Target, a STAS domain protein from Roseovarius (possibly one domain of a longer chain): MTKKLPLTGDLKIASADDLAQQLNTALTNGDVTLCTKKLVSIDAASLQVLLSAFKTAQGLAHRFAVDMPSGSVLETALDRIALLPLAVVENGVLVGINSVQTRQVAA

Starting design, an antibody Fv: VH: EVQLVESGGGLVQPGGSLRLSCAASGFTFSDYWMNWVRQAPGKGLEWVGQIEKLGSSTTTHYAESVKGRFTISRDDSKNSLYLQMNSLKTEDTAVYYCARDDLEESYSIDYWGQGTTVTVSS VL: DIVMTQTPLSLSVTPGQPASISCKSSQSLQPILDYSLLNWVLQKPGQSPQRLIYEASNRASGVPDRFSGSGSGTDFTLKISRVEAEDVGVYYCMQGLRGVTFGQGTKLEIK

In silico complex, binder last:
């Protein structure tokens, strides 16, 4: 069963460790879909936590997907760090980042 | 106005098959997860399964009581949700509801159809 | 699976009096950052279910303010401050965290 996790409010460096722990726990227990409609802001540390969760999910053989509507806070954050062109998006859902996947495979 | 209209219910013998449809209107169907929920006569609500919005592959989930016998599918070009029911048992007798799953605010079922009745009897 | 347990399973209430329904989940319904995926649903006689409360305490559009929800984690409560004749039906709590699971239902009647 897929776990639906609303991600809301301001995600800052102070919350990044807690976010990482919660994502790891959820992905250990199954597939995860993050819902980001109520996300207000996200800093670079928290963004990296979300991006690394794709690798964690792959290692656990579970699906990780992040709802990313056009014009969303998450889309803008990826654009700000020049990763938006590398995003793999299907019907408004972020399912991977090619640069992260390529580097992880090569290591 | 959000509308969900189920159809395809009827009388069927044990071991038989039946296909339910749900016609959706008043919203962008492809943006939503959809559920089937049933209610046996005089009983409470029981979740049957759900289908996520389409991506590279369709993801479906089922209650244990129907896993392997029931299949949920959707056709976004027709705004339609389907439930294929195989190897039907008398305990599958129920009203079957189509239900929309809200991904914007509640992240749970927000609208229900009128239901269609399935009777499995010898 | 997440099991939802309601108490009581039936209530008989004099019009104008309060009512309270308890719902307990077998697992925390806390997602990230304290968002509770707990909802309350009403099925009036002869009708389809309809949403009353989402996120444990938010009233759905058109729901009178005499309905209120509270709770977090595993323990949740629906209260009706003054029961009216139109409130009769079966009340379900419902989790949306992993699939969907309903409580057994609480039948509310007017005595």
């Amino acid at each position: 069963m897929t776990k639906k996790l609303p991600l809301t409010g301001d995600l800052k460096i102070a919350s990044a460790d807690d976010l990482a722990q919660q994502l790891n726990t959820a992905l250990t227990n199954g597939d995860v879909t993050l819902c980001t409609k109520k996300l207000v802001s996200i800093d670079a540390a928290s963004l990296q936590v979300l991006l690394s969760a794709f690798k964690t999910a792959q290692g656990l053989a579970h699906r990780f997907a992040v709802d990313m509507p056009s014009g969303s806070v998450l889309e803008t954050a990826l654009d700000r760090i020049a990763l938006l062109p590398l995003a793999v998006v299907e019907n408004g859902v972020l399912v991977g980042i090619n640069s992260v996947q390529t580097r992880q495979v090569a290591a | 106005e959000v509308q969900l209209v189920e159809s395809g219910g009827g009388l069927v013998q044990p071991g038989g098959s039946l296909r339910l449809s749900c016609a959706a209107s008043g919203f962008t169907f492809s943006d939503y997860w959809m559920n089937w929920v049933r209610q046996a006569p005089g009983k409470g609500l029981e979740w049957v399964g759900q289908i996520e919005k389409l991506g590279s592959s369709t993801t479906t989930h089922y209650a244990e009581s129907v896993k392997g016998r029931f299949t949920i599918s959707r056709d976004d070009s027709k705004n339609s949700l389907y439930l294929q029911m195989n190897s039907l048992k008398t305990e599958d007798t129920a009203v079957y509801y189509c239900a929309r799953d809200d991904l914007e605010e509640s992240y749970s079922i927000d609208y229900w159809g009128q239901g269609t009745t399935v009777t499995v009897s010898s | 699976d997440i099991v939802m347990t309601q108490t009581p399973l039936s209530l008989s209430v004099t019009p104008g009096q309060p009512a309270s329904i308890s719902c307990k989940s077998s697992q925390s319904l806390q997602p990230i950052l304290d968002y509770s995926l707990l909802n309350w649903v009403l099925q009036k006689p002869g009708q389809s279910p309809q949403r009353l409360i989402y996120e444990a305490s938010n009233r759905a559009s058109g729901v009178p303010d005499r309905f209120s929800g509270s709770g977090s984690g595993t323990d949740f409560t629906l209260k009706i401050s003054r029961v009216e004749a139109e409130d009769v039906g079966v009340y379900y709590c419902m989790q949306g965290l992993r699939g969907v699971t309903f409580g057994q239902g609480t039948k509310l009647e007017i005595k």

The site centred on the target's N-terminal segment, Met1 to Pro6, and its surroundings, including the basic side chains of Lys38 and Arg63. Binder residues are marked HC (heavy chain) or LC (light chain) and numbered sequentially along each chain; unmarked residues belong to the target. At the start, HC Trp33, HC Trp47, HC Glu52 and HC His61 gathered around Met1 and Thr2. Lys4 formed a salt bridge with HC Asp101 and backbone hydrogen bonds with HC Tyr107 and LC Leu97, while Lys38 paired with LC Glu55. All structures and binding outcomes here were computed, not measured.

The first design carried LC Ile32Glu, and its predicted consequence for complex formation was essentially nil. The isoleucine, in CDR-L1, had rested against Leu5, Leu19 and Gln22. Glutamate still reached Leu5 and Gln22, which suggested that the hydrophobic contact with Leu19 contributed little. The starting sequence remained the working design, the best so far and the base for the next edit.

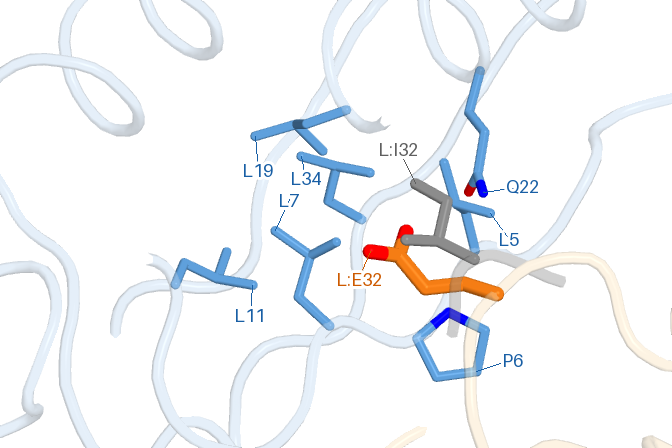
LC Ile32Glu, with the old side chain in gray, the new one in orange, and target residues including Leu5, Leu19 and Gln22 in blue. Dashes in these pictures mark polar contacts in a single prediction; a bond that most other predictions lack is treated as absent in the text.

HC Glu52Lys seemed to hurt predicted binding badly. In CDR-H2, the glutamate had formed a salt bridge with Arg63 while lying against Thr2 and hydrogen bonding to it. With lysine, the antibody could not be placed reliably on the target. Reversing the charge probably turned attraction to Arg63 into repulsion.

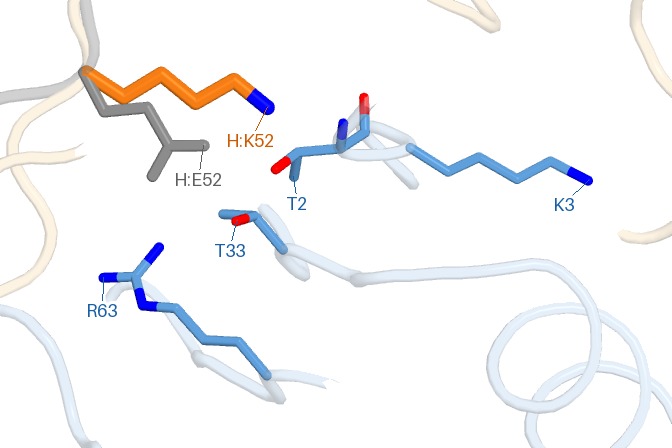
HC Glu52Lys, laid onto the working design's pose, with Thr2, Lys3, Thr33 and Arg63.

According to the prediction, the HC Glu52Ala variant bound far worse than the working design. It too gave no trustworthy complex. Alanine brings no repelling charge, but its methyl group can neither pair with Arg63 nor hydrogen bond to Thr2. Simply losing the glutamate's interactions therefore appeared to be enough to undo the interface.

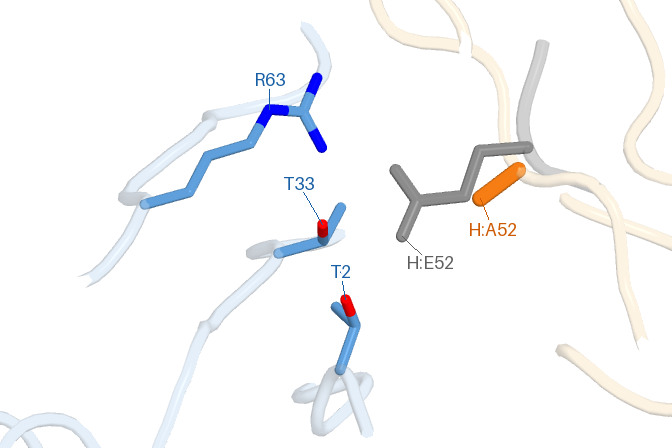
HC Glu52Ala, laid onto the working design's pose, with Thr2, Thr33 and Arg63.

For HC Trp33Gly, the computed consequence was a large loss in binding. This CDR-H1 tryptophan had spread its ring across Thr2, Lys4 and Thr33, and no dependable arrangement emerged without it. Glycine removes the whole packing surface and also loosens the backbone, and either effect could have contributed.

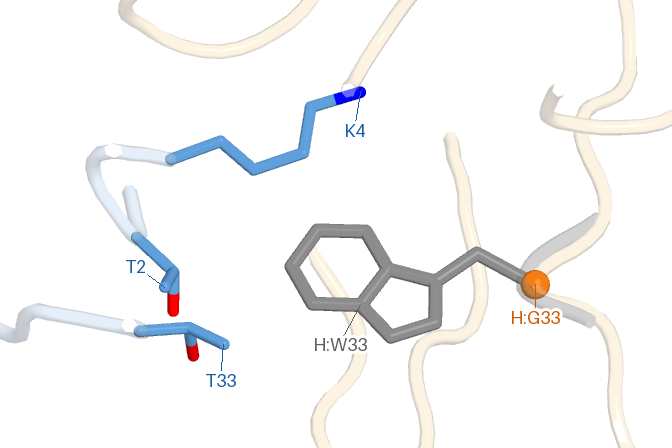
HC Trp33Gly, superimposed on the working design's pose, with Thr2, Lys4 and Thr33.

HC Glu52Leu appeared to damage modelled binding severely, leaving the antibody's placement uncertain. Leucine is close to glutamate in size and could in principle still lean on Thr2, but it offers no hydrogen bond to that residue and no charge for Arg63. Together with lysine and alanine, it pointed to a need for the carboxylate itself.

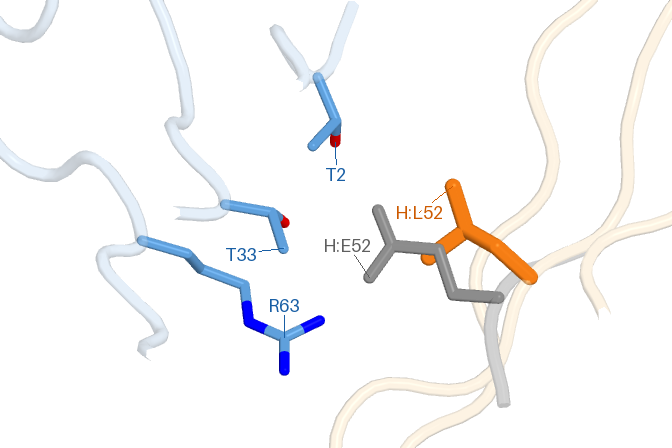
HC Glu52Leu beside Thr2, Thr33 and Arg63.

The HC Lys53Pro variant was predicted to bind worse than the working design. The lysine had made no consistent contact with the target, so lost contacts did not explain why the variant lacked a well-defined complex. Proline restricts the backbone and has no amide hydrogen, and it may have distorted CDR-H2 right beside HC Glu52.

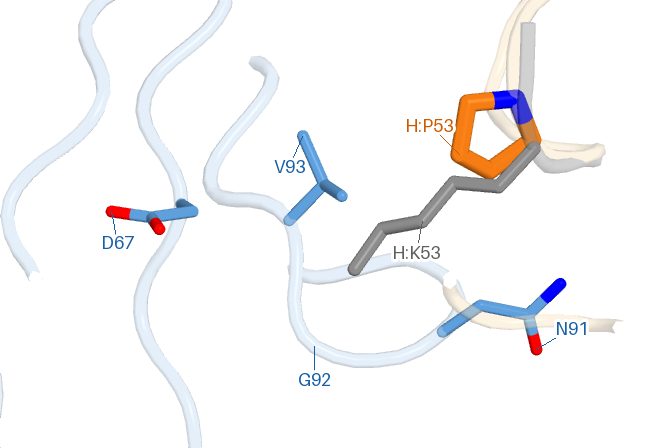
HC Lys53Pro with Asp67, Asn91, Gly92 and Val93.

With LC Pro31Lys, the predicted effect on complex formation was a heavy loss. The CDR-L1 proline had sat against Leu5, whereas the lysine variant found no convincing position on the target. The edit removed a compact, rigid ring that may have shaped the loop, and it brought positive charge toward an already basic segment. This design could not separate those explanations.

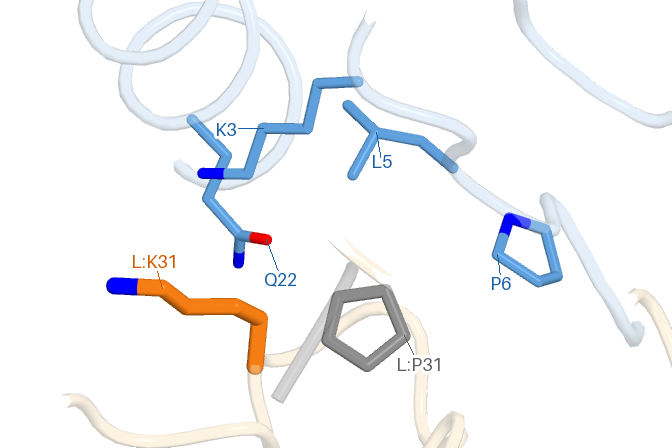
LC Pro31Lys, laid onto the working design's pose, with Lys3, Leu5, Pro6 and Gln22.

HC Tyr107Ser seemed very harmful to computed binding. The CDR-H3 tyrosine had covered Pro6 and Cys35 and made a backbone hydrogen bond with Lys4; with serine, the complex was no longer predicted with confidence. A backbone bond does not in itself require an aromatic ring, so the missing packing was the likelier cause.

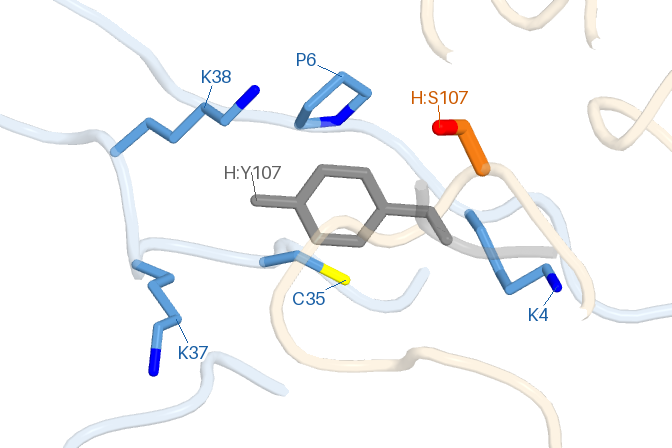
HC Tyr107Ser with Lys4, Pro6, Cys35, Lys37 and Lys38.

According to the prediction, the LC Gly99Val variant bound much more weakly than the working design. The glycine, in CDR-L3, had only grazed Met1 and Thr2, yet valine left no reliable binding geometry. A branched side chain may have crowded the target's N-terminus, or the loop may have needed backbone angles that glycine adopts easily. A residue with little contact is not necessarily free to change.

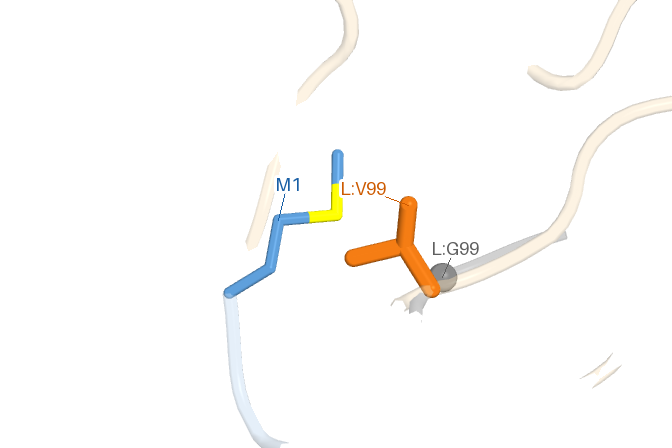
LC Gly99Val, superimposed on the working design's pose, with Met1.

For HC Thr59Asn, the predicted consequence was a gain in binding. Threonine at this CDR-H2 position had scarcely reached Arg63, while asparagine settled against it. Its polar group extends farther from the backbone, which plausibly helped it support the same arginine that HC Glu52 engaged. This variant became the working design.

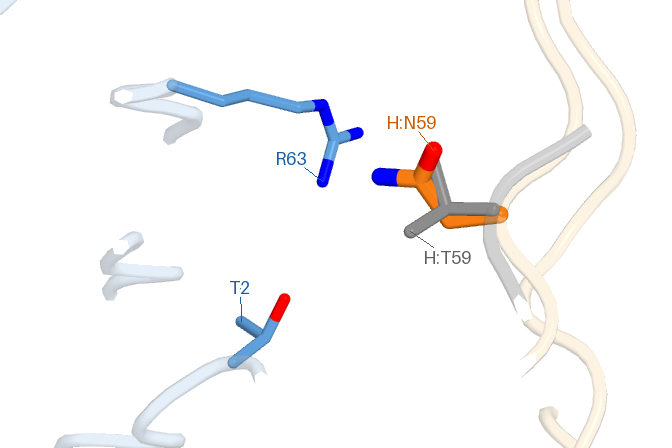
HC Thr59Asn beside Thr2 and Arg63.

LC Leu33Glu, added to that design, seemed to help predicted binding greatly. The CDR-L1 leucine had touched Leu11, whereas the glutamate had no regular partner in this model, so its own contacts did not explain the gain. Elsewhere, LC Tyr35 shifted from Pro6 to Thr8, HC Leu103 came against Lys4, HC Trp33 picked up packing on Thr2, and LC Leu97 lost its contact with Lys3. The loop may have settled differently, and added negative charge may have suited the lysine-rich site. The edit was carried forward alongside HC Thr59Asn.

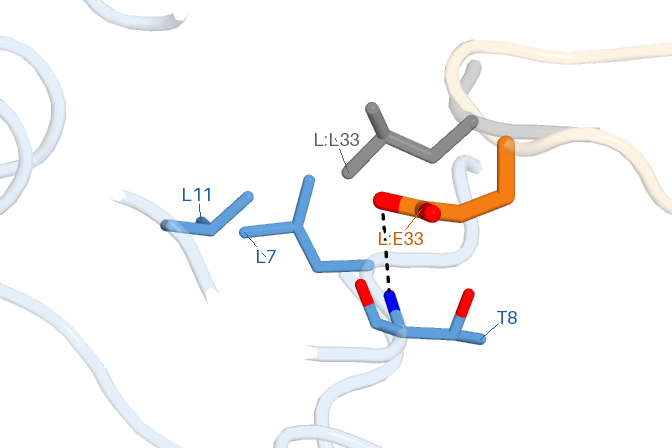
LC Leu33Glu with Leu7, Thr8 and Leu11.

HC Asn59Thr restored the original residue, and this variant was predicted to bind worse than the working design. Here asparagine had both packed against Arg63 and hydrogen bonded to it, while threonine kept only the hydrogen bond. Some contacts appeared, including HC Leu54 with Ala65. However, the salt bridge that HC Lys53 had by now formed with Asp67 disappeared, as did hydrogen bonds from HC Ser30 to Asn91 and from HC His61 to Thr2. Asparagine seemed to influence how the neighbouring loops sat, and it was retained.

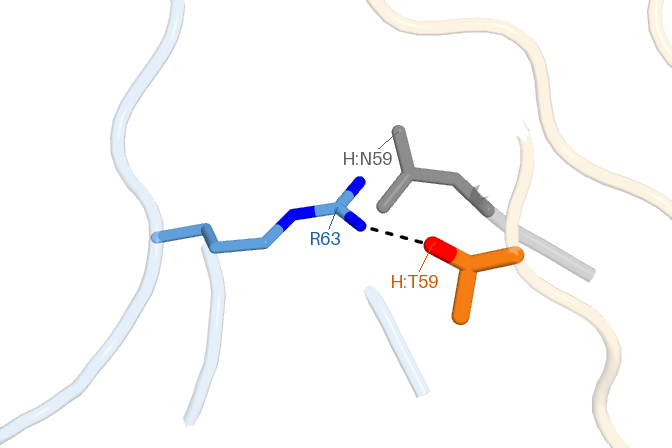
HC Asn59Thr beside Arg63.

The computed consequence of HC Glu52Trp was a large loss in binding. Glutamate had still been linking Thr2 and Arg63, and the tryptophan variant gave no credible complex. The large ring may have been hard to accommodate, but the simplest reading covered all four replacements: none supplied a negative charge able to pair with Arg63 while accepting a hydrogen bond from Thr2.

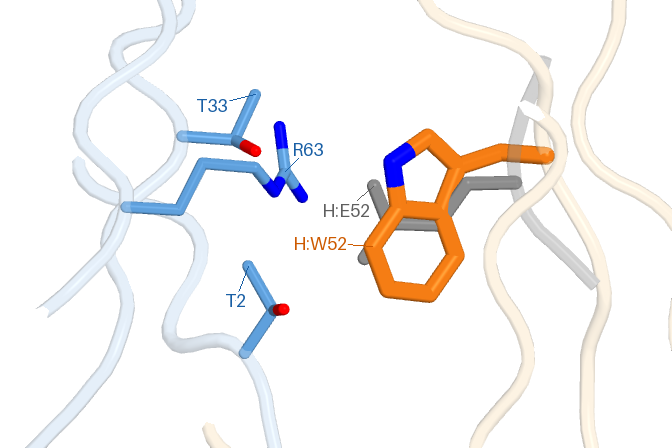
HC Glu52Trp, laid onto the working design's pose, with Thr2, Thr33 and Arg63.

HC Asp31Ser appeared to help modelled binding. The CDR-H1 aspartate had only brushed Asn91, and serine made no lasting contact. The one new feature, HC Glu104 lying near the similarly charged Asp67, would ordinarily be unfavourable, so the contacts did not account for the result. Perhaps a small neutral residue was easier to hold at the interface edge than an unpaired charge. The edit joined the working design.

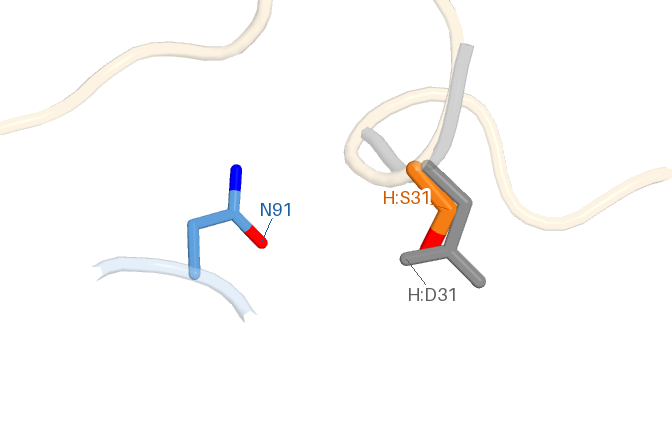
HC Asp31Ser beside Asn91.

HC Asn59Thr was then tried in this background, and according to the prediction it bound far worse than the working design. Asparagine's packing against Arg63 gave way to a hydrogen bond from threonine. HC Glu52 gained contacts with Thr2, and HC Leu54 moved against Arg63, but both HC Ser30 and HC Leu54 lost their backbone hydrogen bonds to Asn91, and HC Lys53 again parted from Asp67. Both reversions suggested that a local hydrogen bond could not make up for a poorer fit along this edge of the site. Asparagine stayed.

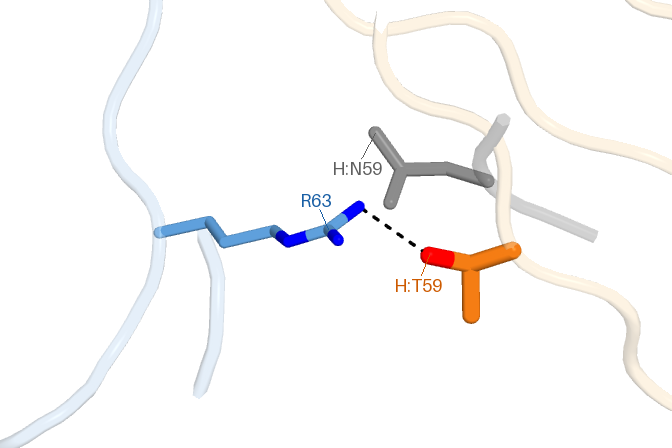
HC Asn59Thr in the design carrying HC Ser31, with Arg63.

The best design overall combined HC Asp31Ser/Thr59Asn with LC Leu33Glu and was predicted to bind far better than the start, with a confidently modelled interface. In that model, LC Glu33 did have a partner, forming a hydrogen bond with Thr8.

Its sequence was: VH: EVQLVESGGGLVQPGGSLRLSCAASGFTFSSYWMNWVRQAPGKGLEWVGQIEKLGSSTNTHYAESVKGRFTISRDDSKNSLYLQMNSLKTEDTAVYYCARDDLEESYSIDYWGQGTTVTVSS VL: DIVMTQTPLSLSVTPGQPASISCKSSQSLQPIEDYSLLNWVLQKPGQSPQRLIYEASNRASGVPDRFSGSGSGTDFTLKISRVEAEDVGVYYCMQGLRGVTFGQGTKLEIK

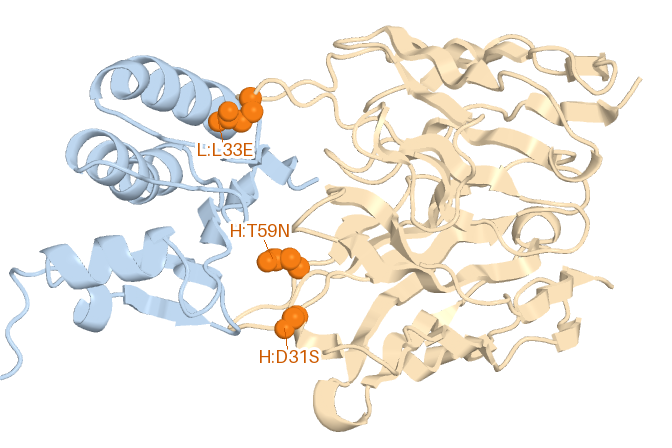
The whole final complex, with the target in pale blue, the binder in pale orange, and the side chains from HC Asp31Ser/Thr59Asn and LC Leu33Glu as orange spheres.

Taken together, the predictions favoured a binder that held the target's N-terminal strand with aromatic rings and met its basic residues with acids. The clearest preferences were glutamate at HC 52 for Thr2 and Arg63, tryptophan at HC 33 over Thr2, Lys4 and Thr33, and tyrosine at HC 107 over Pro6 and Cys35. The salt bridges from HC Asp101 to Lys4 and from LC Glu55 to Lys38 were present in both the starting and final models, as was the backbone bond from LC Leu97 to Lys4, although no edit tested them.

Around that core, the models preferred asparagine to threonine at HC 59 beside Arg63, glutamate to leucine at LC 33 near Thr8, and serine to aspartate at HC 31, while LC 32 accepted either isoleucine or glutamate. They argued against neutral or positive residues at HC 52, against shrinking either aromatic side chain, and against edits likely to disturb loop shape: introducing proline at HC 53, exchanging the proline at LC 31 for lysine, or adding bulk in place of the glycine at LC 99.